Interviewer: What surface does this nanobody cover on its target, a FimD/PapC C-terminal domain-containing protein from Morganellaceae?

Designer: A patch of strands and neighboring loops, where aromatic and aliphatic side chains sit among polar ones. All structures and binding effects here are computed predictions, not measurements.

Interviewer: Both chains are numbered sequentially, without antibody numbering.

The target is: MKKGYKLLITLKTPDNKEIPLGAKATMGGDTEYLVSNFNTLYFIADKEKGDIRVTWKQDGNMQQCIIRYDITGTLPTNGIYITKLNCQREI

The starting binder is: QVQLVESGGGLVQAGGSLRLSCAASGITDSIPNMGWYRQAPGKERELVAGIYLILGETYYADSVKGRFTISRDNAKNTVYLQMNSLKPEDTAVYYCAAVSLLGVVSDYWGQGTQVTVSS

What does P32E do to the binder's CDR1?

Designer: Pro32 rests against target Leu8, and replacing it is predicted to stabilize the complex. Glutamate keeps that contact, so the contacts leave the gain unexplained. This becomes the parent sequence, the one to beat.

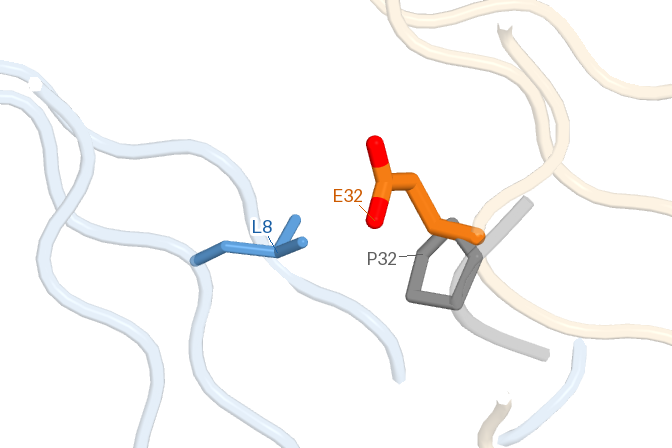
P32E beside target Leu8, with the old side chain gray, the new one orange and target residues blue. Dashes in these pictures mark polar contacts in a single prediction; only those that persist from model to model count as bonds in the text.

Interviewer: And L101Y/Y108T, in CDR3?

Designer: Leu101 packs against target Tyr42 and Ile80, while Tyr108 grazes target Asn37. The design comes out behind in the prediction. Tyr101 adds a hydrogen bond to Tyr42, but Thr108 makes no lasting contact, and binder Tyr59 and Asp62 lose their hydrogen bonds to target Asn16. Those losses may outweigh the new bond.

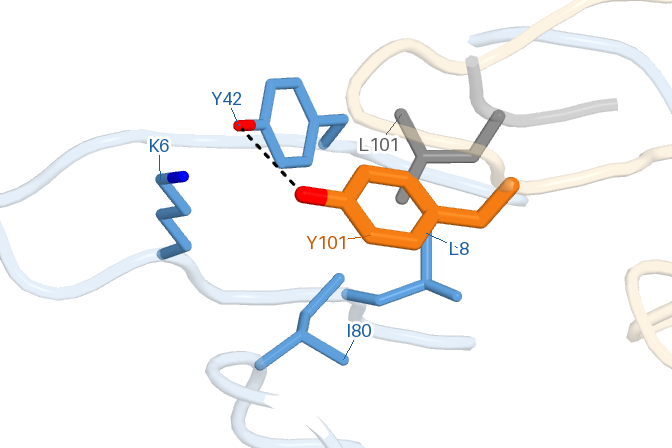
L101Y with target Leu8, Tyr42 and Ile80.

Interviewer: What about Y52W/V99F/G103S?

Designer: In CDR2, Tyr52 lies against target Thr10 and Phe38, hydrogen-bonding to the latter's backbone. In CDR3, Val99 covers target Ser36, Asn37, Phe38 and Thr40, and Gly103 skims target Tyr42. This is a poorer predicted binder. Trp52 bonds to Thr10 but leaves Phe38, Phe99 trades Asn37 for Leu8, and Ser103 holds no contact. Larger rings may fit badly around Phe38, though no substitution is isolated.

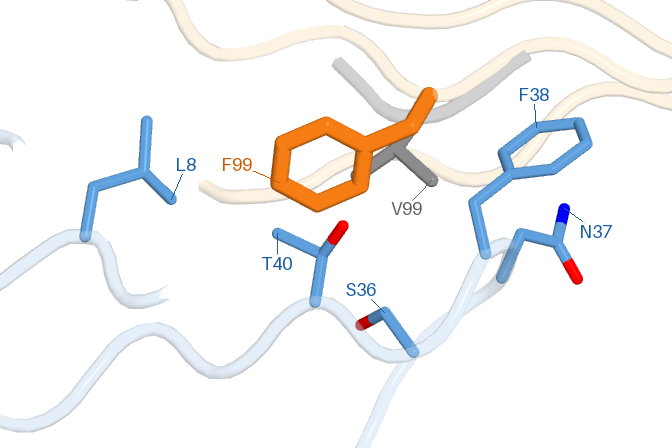
V99F with target Leu8, Ser36, Asn37, Phe38 and Thr40.

Interviewer: How does A98Y/Y108N fare?

Designer: Both CDR3 residues brush target Asn37, and Ala98 also brushes Phe38. The pair is predicted to destabilize the complex severely. No reliable binding arrangement emerges, so the cause is uncertain.

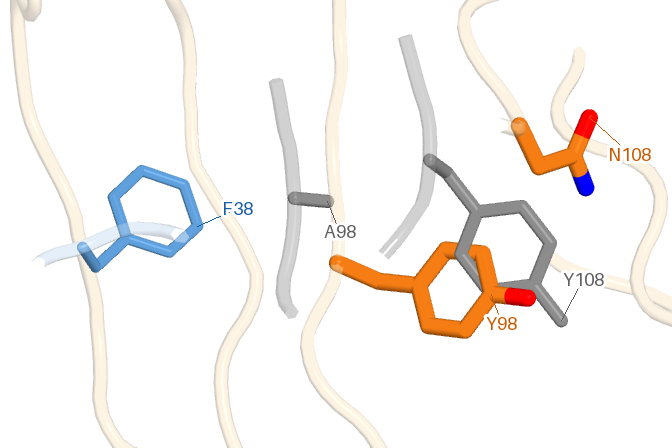
A98Y/Y108N near target Phe38.

Interviewer: And N33Q/V99S?

Designer: CDR1's Asn33 touches target Phe38 and hydrogen-bonds to target Thr40, both of which Val99 also contacts. The design falls far behind in the prediction, with no dependable pose. Lengthening one side chain and making the other polar may spoil the fit around Phe38.

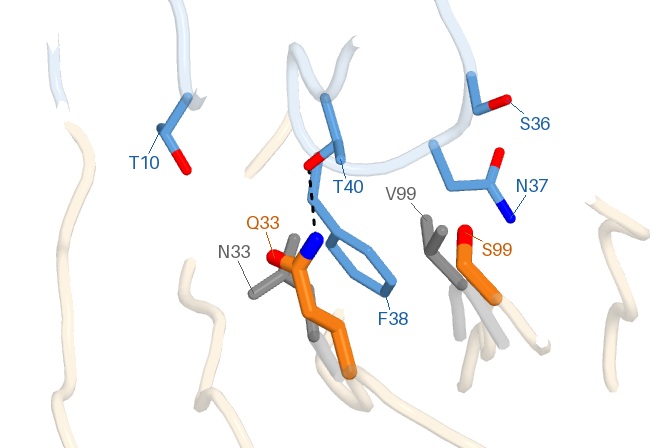
N33Q/V99S with target Ser36, Asn37, Phe38 and Thr40.

Interviewer: What happens with G35D alone?

Designer: Gly35, in CDR1, only just reaches target Phe38. Aspartate is computed to be highly unfavorable, and the binder cannot be placed with confidence. It probably forces bulk and charge into a tight space beside the ring.

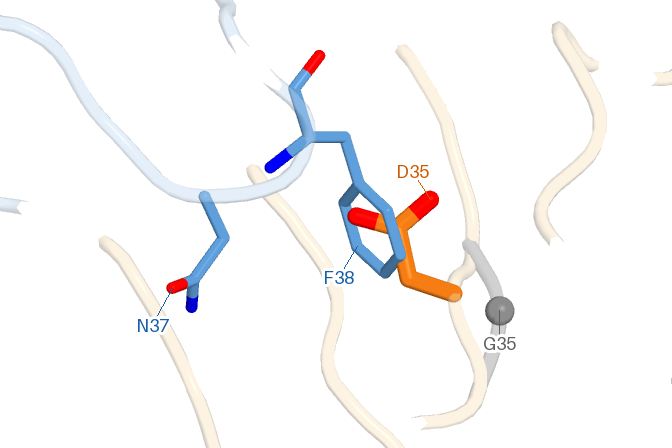
G35D laid onto the earlier design's pose, with target Asn37 and Phe38.

Interviewer: What about N33D?

Designer: Asn33, which meets target Phe38 and Thr40, becomes charged at nearly the same size. That gives a poorer predicted binder. Both contacts survive, though binder Asp62 loses its bond to target Asn16. Partly burying a charge beside Phe38 may be costly.

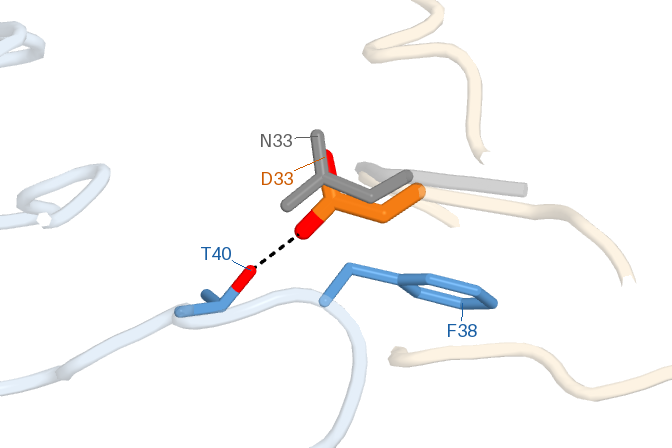
N33D with target Phe38 and Thr40.

Interviewer: And N33I/L55Y/V99W?

Designer: Asn33 and Val99 both meet target Phe38 and Thr40, while CDR2's Leu55 leans on target Ile82. The prediction puts this design far behind. No trustworthy pose results; crowding is plausible, but I cannot single out one position.

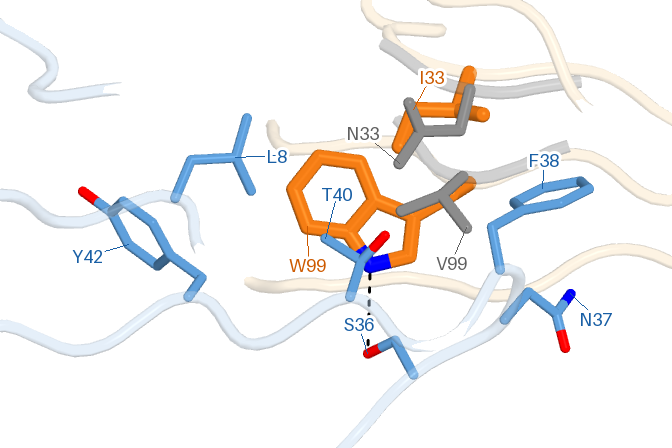
N33I and V99W with target Leu8, Phe38, Thr40 and Tyr42.

Interviewer: What does I54P do in CDR2?

Designer: Ile54 sits against target Ile82, and its replacement is predicted to destabilize the complex. Pro54 has no consistent contact. Binder Tyr59 gains target Phe38, but Asn33 loses its bond to target Thr40, and Tyr52 loses both target Thr10 and its bond to Phe38. Proline restricts the backbone and may shift the loop in this parent sequence.

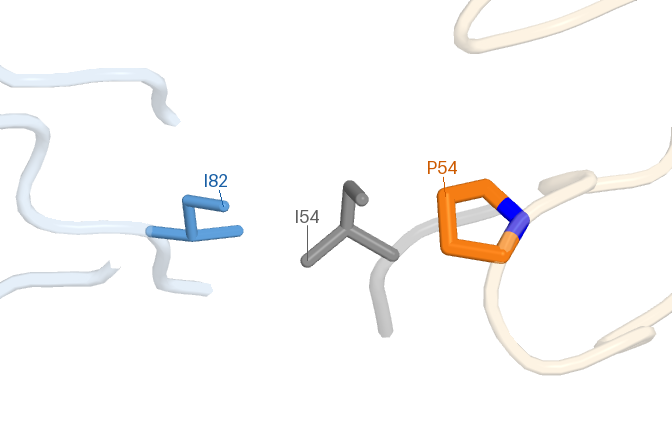
I54P beside target Ile82.

Interviewer: How about G35M/L55V?

Designer: Gly35 lies at the edge of target Phe38, and Leu55 against target Ile82. The combination is computed to be strongly unfavorable and yields no credible pose. Together with G35D, this suggests little room at position 35, although Val55 could contribute.

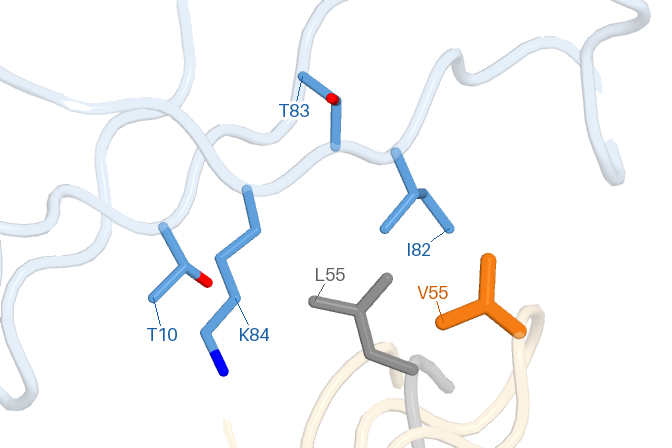
L55V with target Thr10, Ile82, Thr83 and Lys84.

Interviewer: And N33A?

Designer: This trims the asparagine that touches target Phe38 and bonds to target Thr40. It comes out ahead in the prediction and joins the parent sequence. Ala33 keeps only Phe38. In the framework, Tyr37 loses target Glu18, but the backbones of Leu47 and Tyr60 gain hydrogen bonds to target Glu18 and Asn16, respectively. A small, neutral side chain may let the binder settle differently.

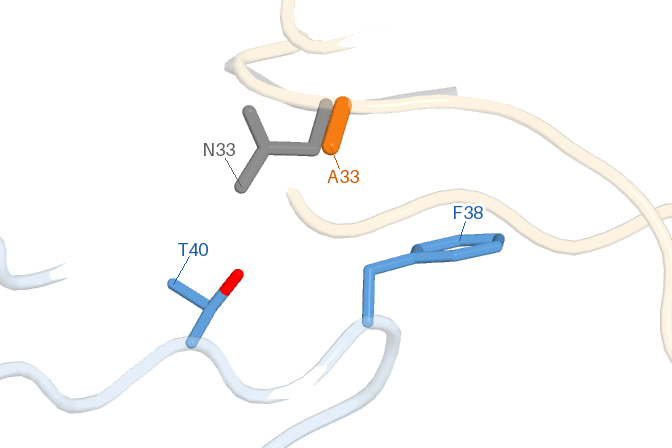
N33A with target Phe38 and Thr40.

Interviewer: What about Y52N?

Designer: Tyr52 packs against target Thr10 and Phe38 and bonds to Phe38's backbone. Asparagine is computed to be unfavorable here. It scarcely reaches Thr10, and although binder Tyr37 regains its bond to target Glu18, both newly gained backbone bonds disappear. The cost may lie in that wider rearrangement.

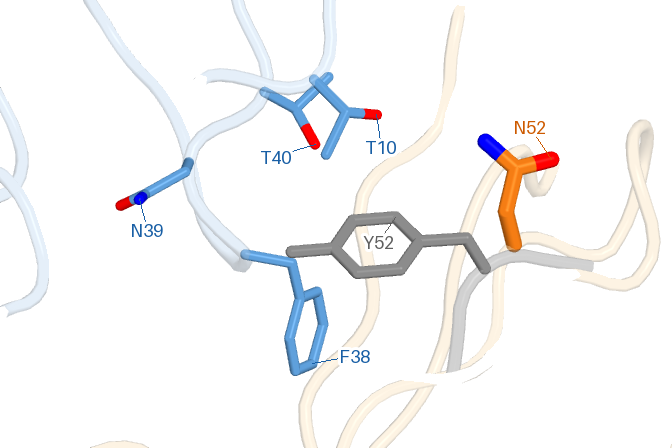
Y52N with target Thr10, Phe38 and Thr40.

Interviewer: And S30L/E32V/V105L?

Designer: CDR1's Ser30 has no regular partner, Glu32 touches target Leu8, and CDR3's Val105 touches target Tyr42. The result is a better predicted binder, and all three carry forward. Leu30 stays off the target, Val32 keeps Leu8, and Leu105 spans target Ser36, Thr40, Leu41 and Tyr42, while binder Leu101 loses target Ile80. Leucine's broader reach at 105 may help, but the credit cannot be divided.

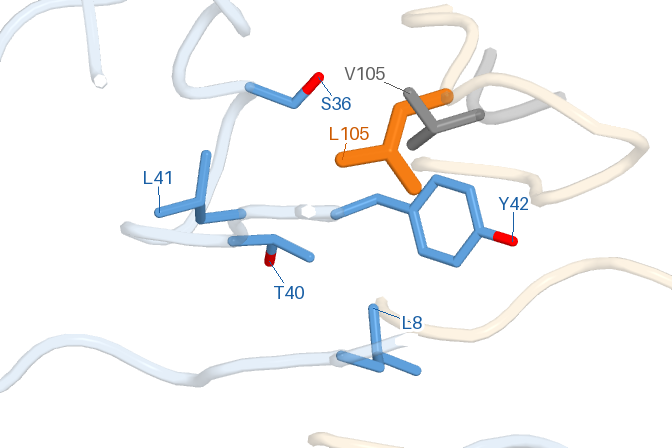
V105L with target Ser36, Thr40, Leu41 and Tyr42.

Interviewer: What does L105K do?

Designer: It puts a charge where leucine covers target Ser36, Thr40, Leu41 and Tyr42. The change is predicted to destabilize the complex. Lys105 holds none of those contacts. Binder Ser106 gains a bond to Ser36, but several contacts with target Asn16 and Glu18 vanish. Lysine probably prefers solvent to this partly hydrophobic patch.

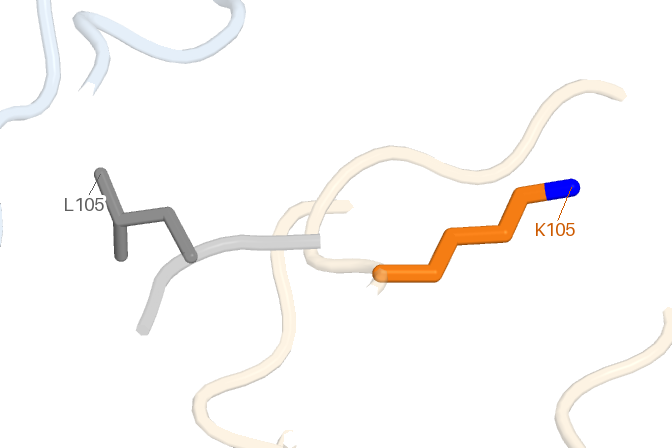
L105K, with the old binder laid onto the new pose and no target residue near enough to draw.

Interviewer: And L105I?

Designer: The leucine on that same patch gives way to its isomer. Predicted binding is about unchanged, so the parent sequence keeps leucine. Ile105 retains only target Ser36 and Tyr42, suggesting that hydrophobic character matters more than exact coverage.

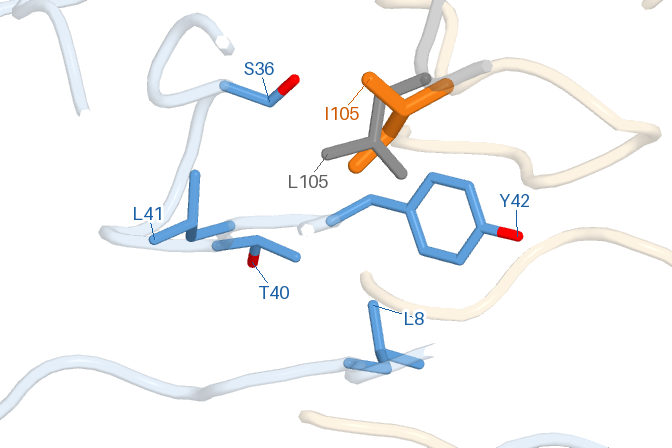
L105I with target Ser36, Thr40, Leu41 and Tyr42.

Interviewer: How does Y52N fare in the current parent sequence?

Designer: Tyr52 still engages target Thr10 and Phe38. This time the substitution comes out ahead in the prediction and is kept. Asn52 again only grazes Thr10, and binder Leu47 loses its bond to target Glu18, but Tyr60's bond to target Asn16 is spared. The contacts do not explain a gain; the reversal suggests dependence on S30L/E32V/V105L.

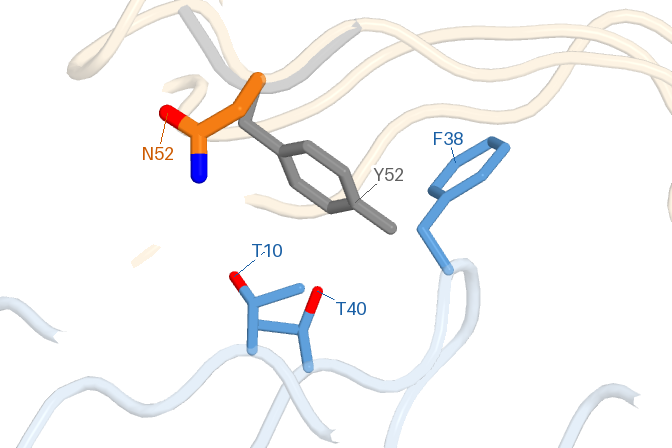
Y52N with target Thr10, Phe38 and Thr40.

Interviewer: And M34W/I54P?

Designer: CDR1's Met34 lightly touches target Phe38, and Ile54 rests on target Ile82. The pair is computed to be favorable and is retained. Trp34 remains marginal to Phe38, while Pro54 now keeps the Ile82 contact. Tryptophan or the intervening substitutions may accommodate proline, but neither idea is tested separately.

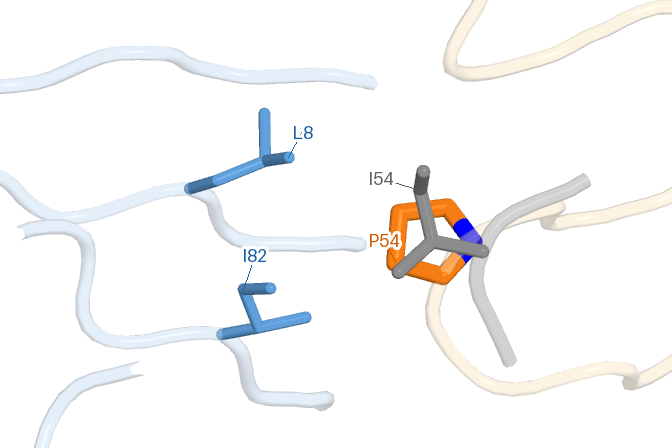
I54P with target Leu8 and Ile82.

Interviewer: Which design is best overall?

Designer: That one, a far better predicted binder than the start, with a confidently modelled interface. It carries S30L/P32V/N33A/M34W/Y52N/I54P/V105L.

Its sequence is: QVQLVESGGGLVQAGGSLRLSCAASGITDLIVAWGWYRQAPGKERELVAGINLPLGETYYADSVKGRFTISRDNAKNTVYLQMNSLKPEDTAVYYCAAVSLLGVLSDYWGQGTQVTVSS

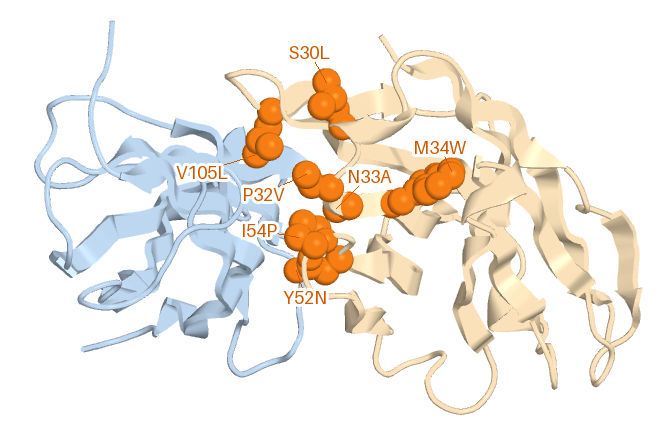
The final complex, with the target pale blue, the binder pale orange and side chains differing from the start as orange spheres.

Interviewer: So what does this target want from a binder?

Designer: The predictions favor a close fit around target Phe38, supplied by the binder's small Ala33, Ala97 and Val99 and its framework Tyr37 and Leu47, with glycine left at 35. They favor nonpolar side chains nearby: binder Val32 and Leu101 on target Leu8, Pro54 and Leu55 on target Ile82, and leucine or isoleucine at 105 on target Tyr42.

Polar contacts complete the modelled interface. Binder Asp107 hydrogen-bonds to target Ser36 and Asn37, Tyr37 to target Glu18 and Asn37, and Asn52 to target Thr10. Binder Tyr59, Tyr60 and Asp62 hold target Asn16, and Glu57 forms a salt bridge with target Lys84. Many of these positions are never varied, so their necessity is untested.

The predictions argue against aspartate at 33 or 35 and lysine at 105 and, less directly, against bulky residues at 35, 98 or 99. They favor Asn52 and Pro54 only in some backgrounds, so judge each substitution within the sequence that carries it.